The target was a HEPN domain-containing protein from a candidate division KSB1 bacterium.

Target sequence: MTRKQKEVVGHRLARARETLAAAKVLEDRHFHFSAINRLYYACFYAVTALLASQGLASSKHSGVLALFNRHFVKTGIVSKRLGKFFGDLFDTRHEGDYTDFATFTSEELTELHESAVNFVEEISRIIAAKSR

Starting minibinder: MPGMTEEELVRFFGLEDIEKEIASYEAAAEAAEDPEDREDYLDDLRKARIPGRHFREIIEKMQ

The predicted pose of the binder on its target:
């Protein structure tokens, strides 16, 4: 990676981690819809960092998902389980119906948060491994 | 979040970034020549506006 790429990647990963922290505050305050939204964006920012580390980008959320699946999940660089997790989380944006989020228990939201933390950390580890 | 200013909360919850995305998607949808591209940008715009309103309400409650 170039120096500018490393700076962009680092900034996006930092933004991902800050967004996880924001999601936790919203979870603790019982704002379930907003917390899930922050979890999606945290994972999204991590994926954009991964794409940027390989000189890839898209101006659309659907384009980011497509590039991620094509270049990292299909190739085995990112596991199918992590690929499915992000795809499912992406779909929560597309469902658009607050009813599904209103039925999430606090326990389900905590588990979703832990899964998002793991996702961001695994993406970060993959980026770091490819930079060595 | 005691002690945080409104500006700090707006950045922390990502409302600043959401507002930038909204402006970007409005411009991209207006400029799009391909109807499929336009619909994708309009979809992203709708999906940003809903949480943007929720975050503004939440930040007001914390003030």
């Amino acid at each position: 990676m170039t120096r500018k790429q490393k700076e962009v990647v680092g900034h996006r990963l930092a933004r991902a981690r800050e967004t996880l922290a924001a999601a936790k505050v919203l979870e603790d305050r019982h704002f379930h819809f907003s917390a899930i939204n922050r979890l999606y964006y945290a994972c999204f920012y991590a994926v954009t960092a991964l794409l940027a580390s390989q000189g890839l980008a898209s101006s659309k959320h659907s384009g980011v998902l497509a590039l991620f699946n094509r270049h990292f999940v299909k190739t085995g660089i990112v596991s199918k389980r992590l690929g499915k997790f992000f795809g499912d989380l992406f779909d929560t944006r597309h469902e658009g119906d607050y009813t599904d989020f209103a039925t999430f228990t606090s326990e389900e939201l905590t588990e979703l948060h832990e899964s998002a933390v793991n996702f961001v950390e695994e993406i970060s580890r993959i980026i770091a491994a490819k930079s060595r | 979040m005691p002690g945080m200013t409104e500006e700090e909360l707006v950045r922390f919850f990502g409302l600043e970034d959401i507002e930038k995305e909204i402006a970007s998607y409005e411009a991209a949808a207006e400029a799009a020549e391909d109807p499929e591209d336009r619909e994708d940008y309009l979809d992203d715009l709708r999906k940003a506006r809903i949480p943007g309103r929720h975050f503004r309400e939440i930040i007001e409650k914390m003030q």

All structures and binding changes described here were computed, not measured at the bench.

## Round 1

Y25L/Y41E/D43Q replaced binder Tyr25, hydrogen-bonded to target His61; Tyr41, which engaged target Ser59 and Lys60; and Asp43, which grazed target His94. Following these mutations, predicted binding was much weaker than for the starting design, which remained the template (the best design so far). Leu25 and Gln43 made no lasting contacts, and Glu41 only brushed its neighbors. Losing two aromatic rings probably left this patch poorly covered.

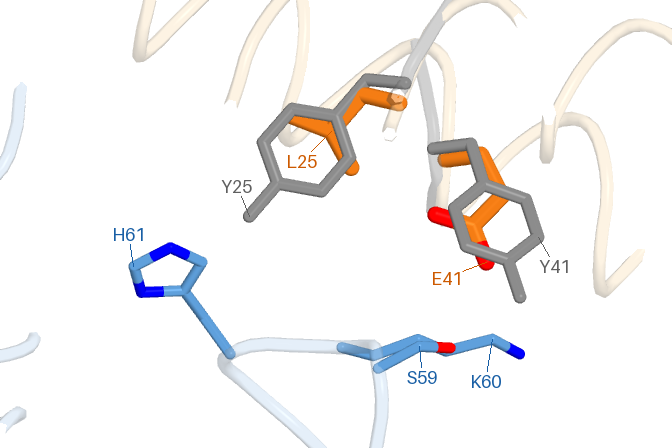
Y41E and Y25L beside target Ser59, Lys60 and His61, with old side chains gray, new ones orange and target residues blue. Throughout, dashed lines are the polar contacts of just the one model drawn; the text counts only contacts that most of the models share.

## Round 2

D37Y/F55L/M62R altered the second helix, where Asp37 paired with target Lys60, Phe55 lay against target Leu26, Ser34, Asn37 and Arg38, and Met62 touched target Arg29. The predicted direction was sharply downward. No reliable pose emerged, but a lost salt bridge and an arginine facing another arginine were plausible causes.

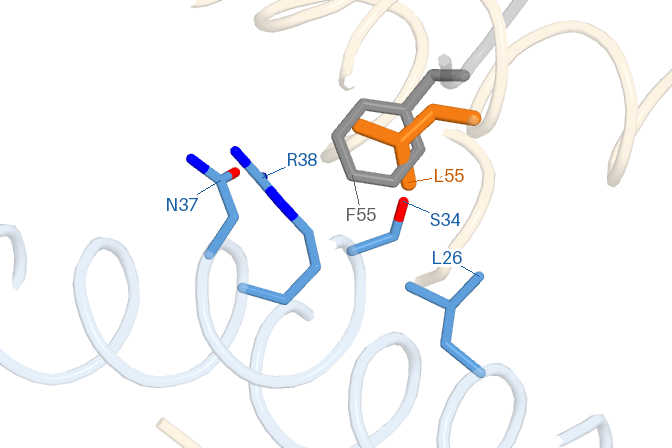
F55L, overlaid on the template's pose, with target Leu26, Ser34, Asn37 and Arg38.

## Round 3

F12Y/Y41F/D44N changed Phe12, which rested on target Ala21, Ala22 and Val25, along with Tyr41 and Asp44. Asp44 hydrogen-bonded to the backbone of target His61 and formed a salt bridge with target Arg93. Bearing these mutations, the binder was predicted to bind far less strongly. Its placement was uncertain; removing Tyr41's hydroxyl and Asp44's charge may have loosened two polar anchors.

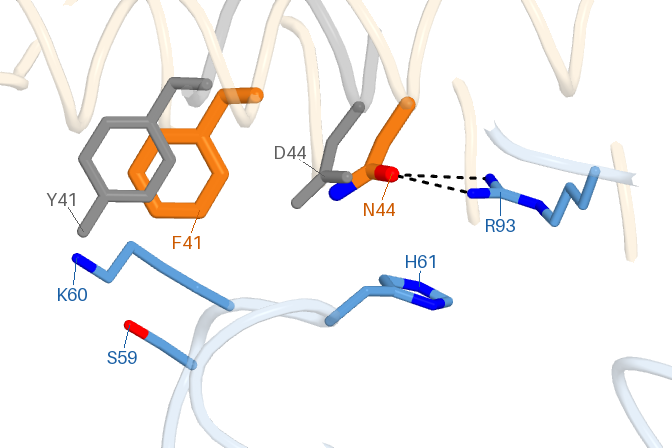
D44N and Y41F with target Ser59, Lys60, His61 and Arg93.

## Round 4

E21R/D44H/F55D replaced Glu21, hydrogen-bonded to the target's own Tyr41, together with Asp44 and Phe55. Introduced into the template, the mutations produced a large predicted loss, with no dependable pose. Removing two acids and putting a charge beside target Leu26 could each have contributed.

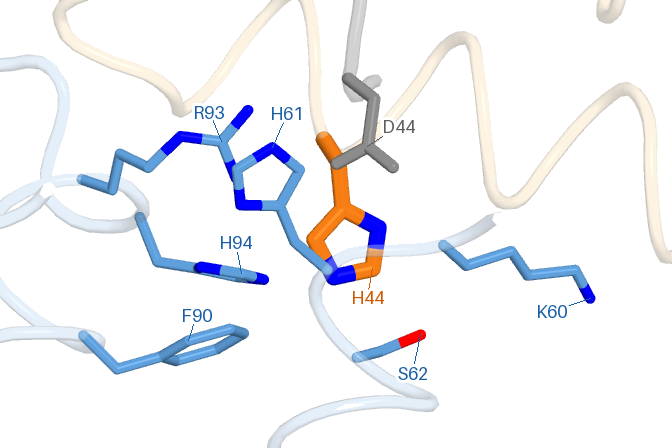
D44H, overlaid on the template's pose, near target His61, Arg93 and His94.

## Round 5

K20A/Y25F/P51A changed Lys20, which had no steady partner; Tyr25, bonded to target His61; and Pro51, which touched target Asn37. Following these mutations, predicted binding was tighter, and the variant became the template. Phe25 packed against His61, suggesting that a ring sufficed without the hydroxyl. Ala20 stayed clear of the target and Ala51 hardly reached it, although alanine generally suits a helix better than proline. The three effects could not be separated.

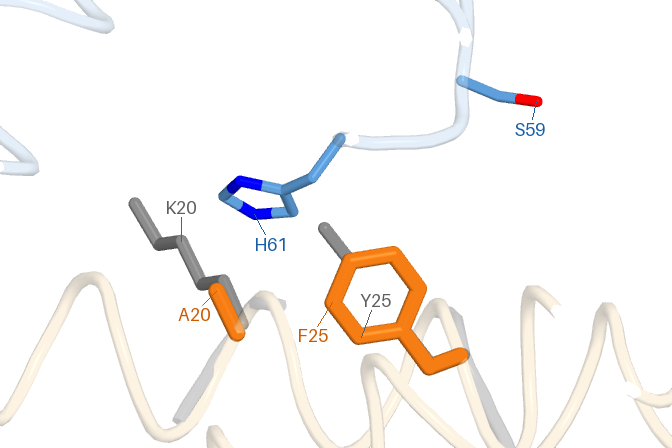
Y25F and K20A, with target Ser59 and His61.

## Round 6

E21P/D44Q replaced Glu21, now hydrogen-bonded to both target Tyr41 and His61, and Asp44, the partner of target His61 and Arg93. Predicted binding fell steeply. Pro21 lost contact, Gln44 touched target His94 instead, and binder Phe25 and Asp40 let go of target His61 and Lys60. The two acids had probably steadied this whole region, and proline may also have strained the first helix.

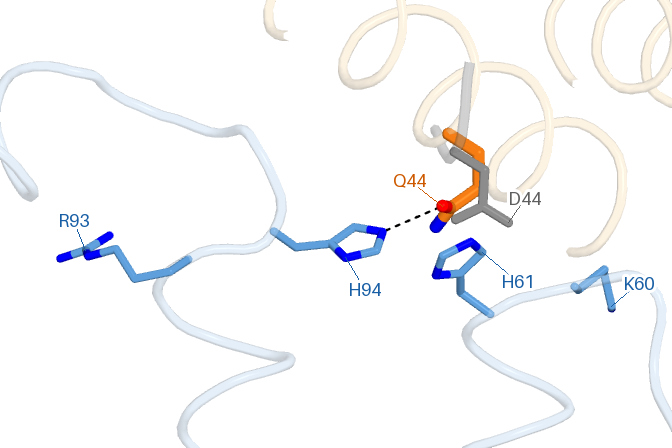
D44Q with target Lys60, His61, Arg93 and His94.

## Round 7

F13M/D43S/D44N altered Phe13, which packed on target Val25 and Leu26; Asp43, now hydrogen-bonded to target His94; and Asp44. With these mutations, the binder was expected to bind much more weakly. Met13 kept only Leu26, and Ser43 had no partner. Asn44 hydrogen-bonded to target Arg93, but a neutral amide was probably a poor substitute for the salt bridge.

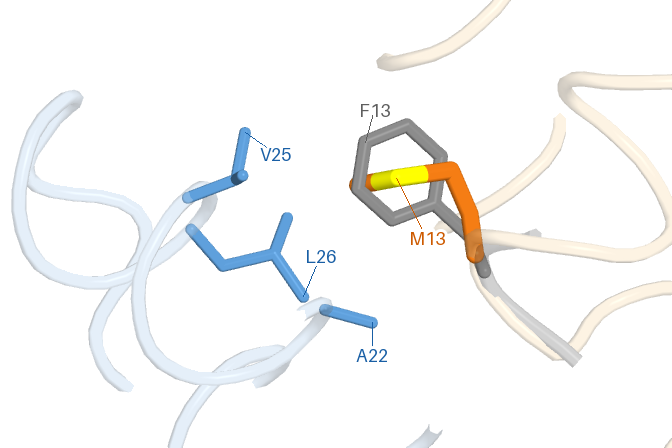
F13M with target Ala22, Val25 and Leu26.

## Round 8

E21G/F25L changed two first-helix residues that both contacted target His61. In the template, this pair produced a large loss in predicted binding. No pose was trustworthy, though glycine could not have supplied Glu21's side-chain hydrogen bonds, and leucine lacked a flat face for the histidine.

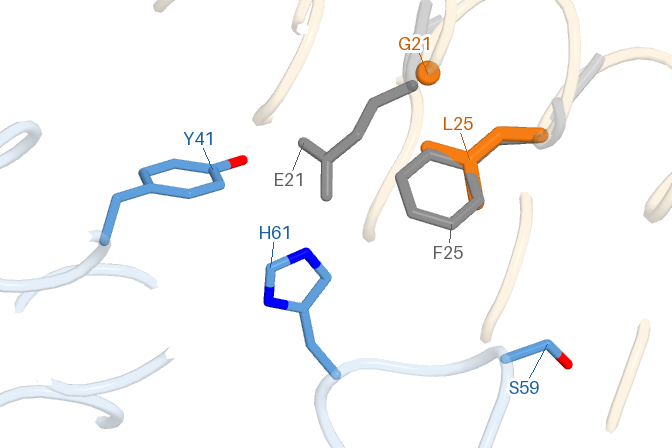
E21G and F25L, overlaid on the template's pose, with target Tyr41, Ser59 and His61.

## Round 9

E21R/F25Y/K47R changed Glu21 and Phe25 again, plus Lys47, which lay against target Arg93 and hydrogen-bonded to target His94. Following these mutations, modelled binding was far weaker. Tyr25 regained its bond to target His61, while Arg21 touched target Tyr41 without either of the glutamate's hydrogen bonds. Arg47 bonded to the target backbone but brought its charge close to Arg93. The missing bonds and repulsion likely outweighed the gains.

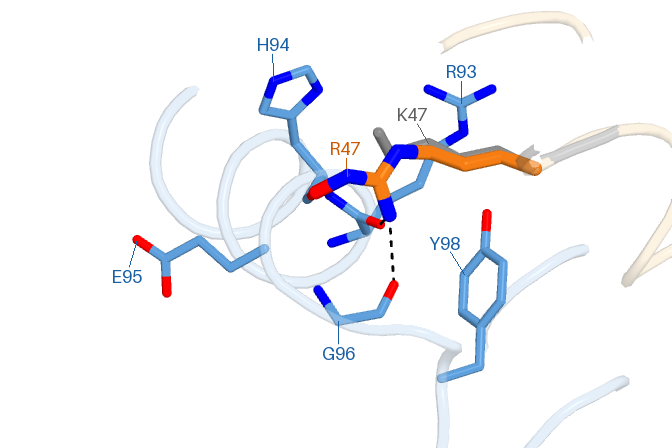
K47R with target Arg93, His94 and Tyr98.

## Round 10

F13I/Y41R removed the rings packed against target Val25 and Leu26 and against target Ser59 and Lys60, respectively. The predicted trend was strongly downward. The binder adopted a different pose, with Ile13 on target Ala21 and Ala22 and Arg41 bonded to the Ser59 backbone. Neither replacement seemed to fill the space its ring had occupied.

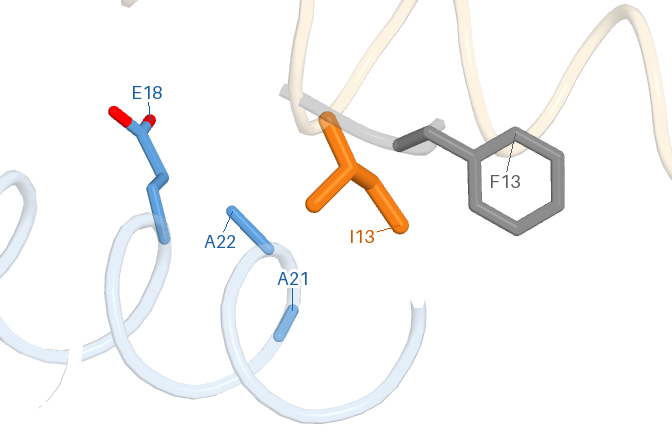
F13I, with the old binder overlaid on the new pose, beside target Glu18, Ala21 and Ala22.

## Round 11

M1R/E21R/D37Y replaced Met1, which touched target Val25; Glu21, bonded to target Tyr41 and His61; and Asp37, paired with target Lys60. Bearing them, the binder had much lower predicted affinity and no credible pose. Making it more positive probably suited this basic target surface badly.

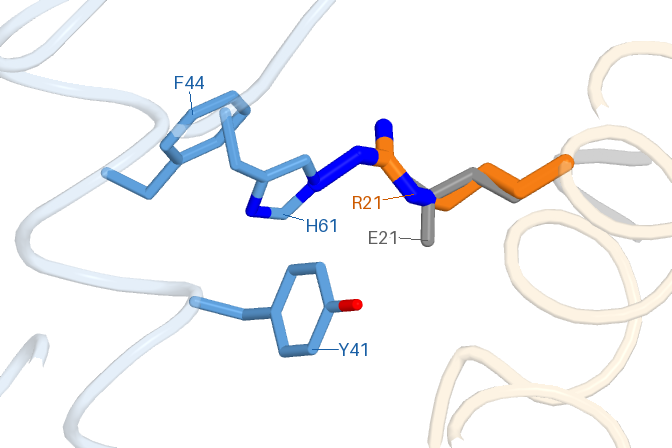
E21R with target Tyr41, Phe44 and His61.

## Round 12

F13Y/H54G changed Phe13, on target Val25 and Leu26, and His54, on target Phe33. Introduced together, they produced a predicted gain and were carried forward. Tyr13 packed against target Arg15 and Glu18, keeping its backbone hydrogen bond to target Arg38, while Gly54 made almost no contact. Binder Phe12 left target Val25, but Glu6 and Val10 moved onto it, and Glu6 paired with target Arg29. This repacking of the first helix may have explained the gain.

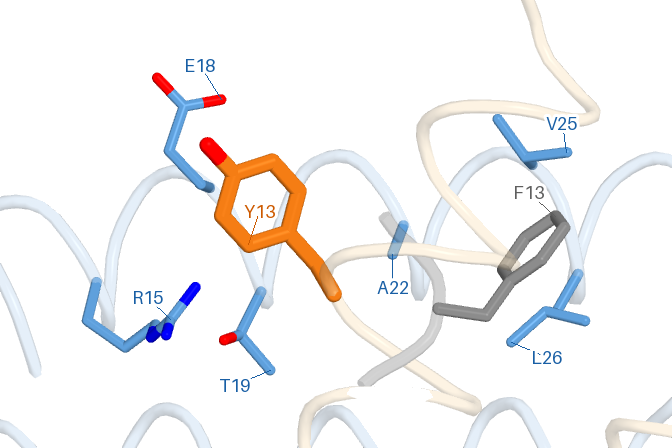
F13Y with target Arg15, Glu18, Val25 and Leu26.

## Round 13

Y13L/D17E/D44Y altered Tyr13, Asp44 and Asp17, which paired with target Arg15 and Arg38 and hydrogen-bonded to target Tyr45. Following these mutations, predicted binding was much poorer. The pose shifted, Leu13 turned to target Leu26, and Glu6 and Val10 lost their contacts. Glu17 retained the aspartate's partners, so likelier causes were the lost ring at 13 and Tyr44's inability to form a salt bridge.

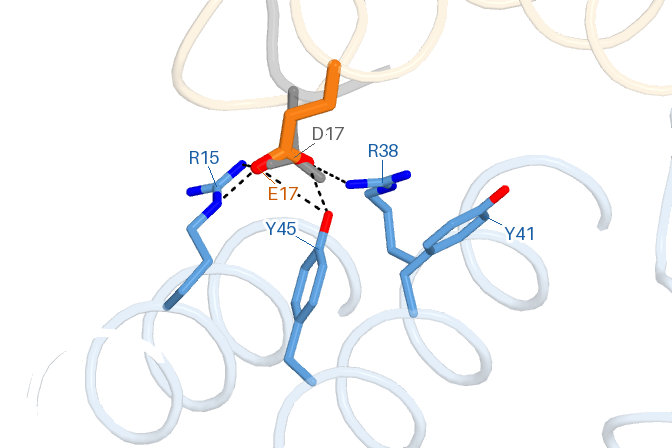
D17E with target Arg15, Arg38, Tyr41 and Tyr45.

## Round 14

Y41F/D44N removed the hydroxyl bonded to target Ser59 and the charge paired with target Arg93. Computed binding went sharply down, and the pose could not be resolved. This echoed round 3 without F12Y, suggesting that at least one of these two polar groups mattered greatly.

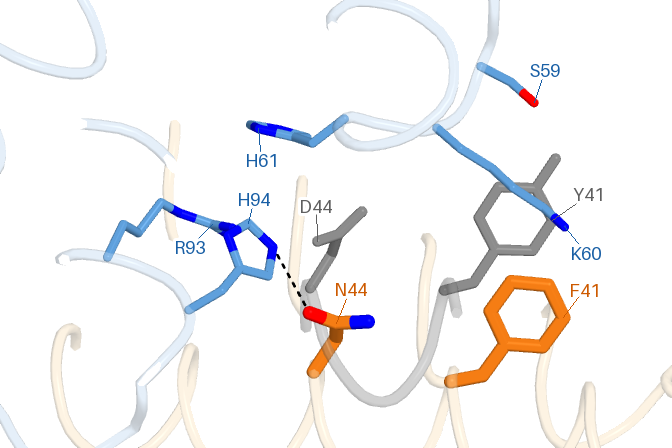
D44N and Y41F with target Ser59, Lys60, His61 and Arg93.

## Round 15

A23V/G54H/F55L changed Ala23, which had no steady contact; Gly54, which skimmed target Ser34; and Phe55, now against target Ser34, Asn37 and Arg38. Bearing these mutations, the binder was predicted to bind more strongly and became the template. Val23 made no contact, His54 recovered target Phe33, and Leu55 packed on target Leu26. Binder Leu9, Ile18 and Glu21 also gained packing, suggesting a closer overall fit. F55L had accompanied a loss in round 2, so its partners or the template evidently mattered.

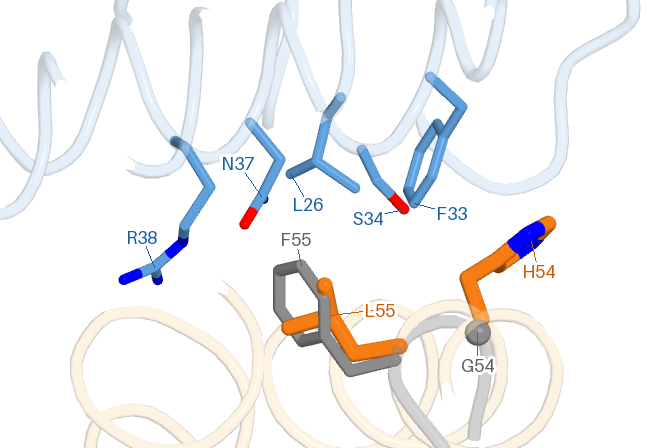
F55L and G54H with target Leu26, Phe33, Ser34, Asn37 and Arg38.

## Round 16

L9F/F12Q/Y41T replaced Leu9, on target Val25; Phe12, which now only grazed target Arg15; and Tyr41, on target Ser59 and Lys60. They produced a large predicted loss. The pose shifted, Phe9 moved to target Ala21, and neither Gln12 nor Thr41 held a contact. Threonine was probably too short to stand in for tyrosine, and binder Asp17 ended up near the like-charged target Glu18.

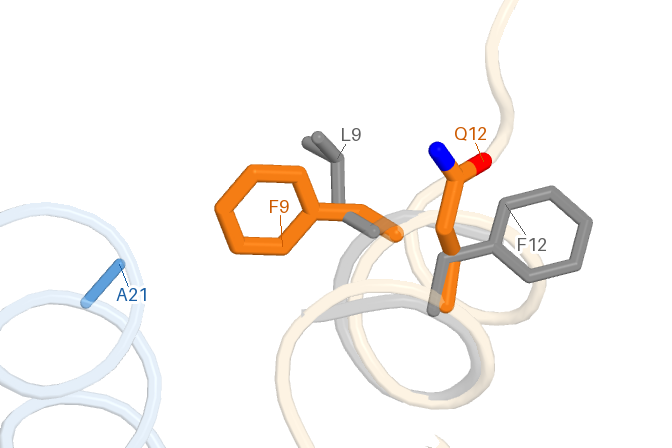
L9F and F12Q, with the old binder overlaid on the new pose, beside target Ala21.

## Round 17

E6V/E21D/K47Q changed Glu6, paired with target Arg29; Glu21, bonded to target Tyr41 and His61; and Lys47, bonded to target His94. Afterward, the binder was expected to bind far less tightly. In a shifted pose, Val6 lost contact, Gln47 reached target Phe33 and Asn37, and Asp21 switched to target Arg15 and Tyr45. Position 21 apparently needed glutamate's length as well as its charge.

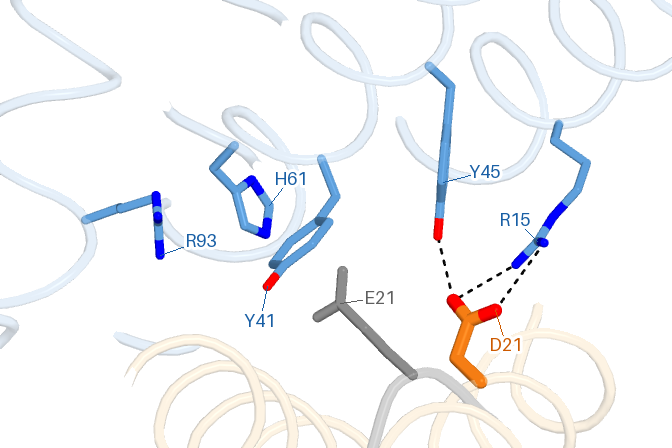
E21D with target Arg15, Tyr41, Tyr45 and His61.

## Round 18

E21K/L55A/I58M altered Glu21 along with Leu55 and Ile58, which both packed on target Leu26; Ile58 also touched target Phe31. Predicted binding dropped steeply, and no convincing pose remained. Charge reversal at 21 and reduced hydrophobic cover at 55 were both plausible causes.

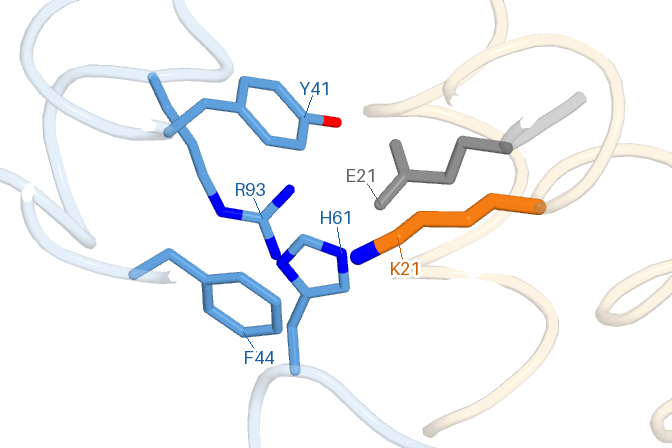
E21K with target Tyr41, Phe44, His61 and Arg93.

## The resulting design

The best design came from round 15 and carried F13Y/K20A/A23V/Y25F/P51A/F55L. Its interface was modelled with confidence, and its predicted binding was far stronger than at the start.

Final sequence: MPGMTEEELVRFYGLEDIEAEIVSFEAAAEAAEDPEDREDYLDDLRKARIAGRHLREIIEKMQ

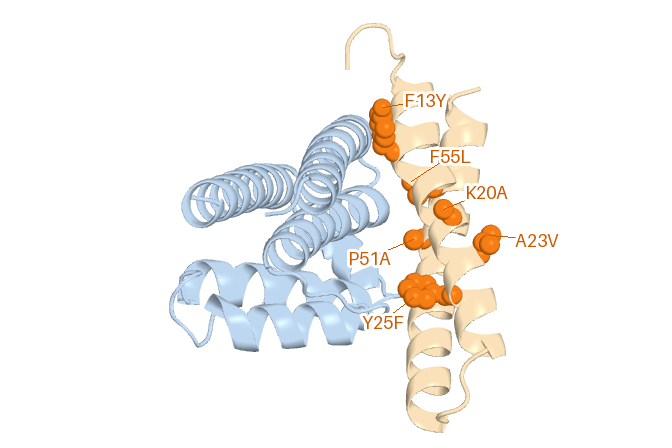
The final complex, with the target pale blue, the binder pale orange and side chains that differ from the start as orange spheres.

Because mutations always came in groups, preferences at individual positions remained inferences. The predictions favored acidic binder residues facing the target's basic ones: Glu6 at Arg29, Asp17 at Arg15 and Arg38, Asp37 and Asp40 at Lys60, and Asp44 at Arg93. They also favored Glu21 bridging target Tyr41 and His61, binder Tyr41 against target Ser59 and Lys60, and Lys47 beside target His94.

For packing, they favored aromatic rings at binder positions 13 and 25, with Leu9, Val10, Leu55 and Ile58 covering target Val25, Leu26 and Phe31, and Ile50 and His54 on target Phe33. The changes to avoid were added positive charge near the target's arginines and lysines, loss of either ring, and replacement of binder Glu21, Tyr41 or Asp44, where even conservative substitutions accompanied large predicted losses.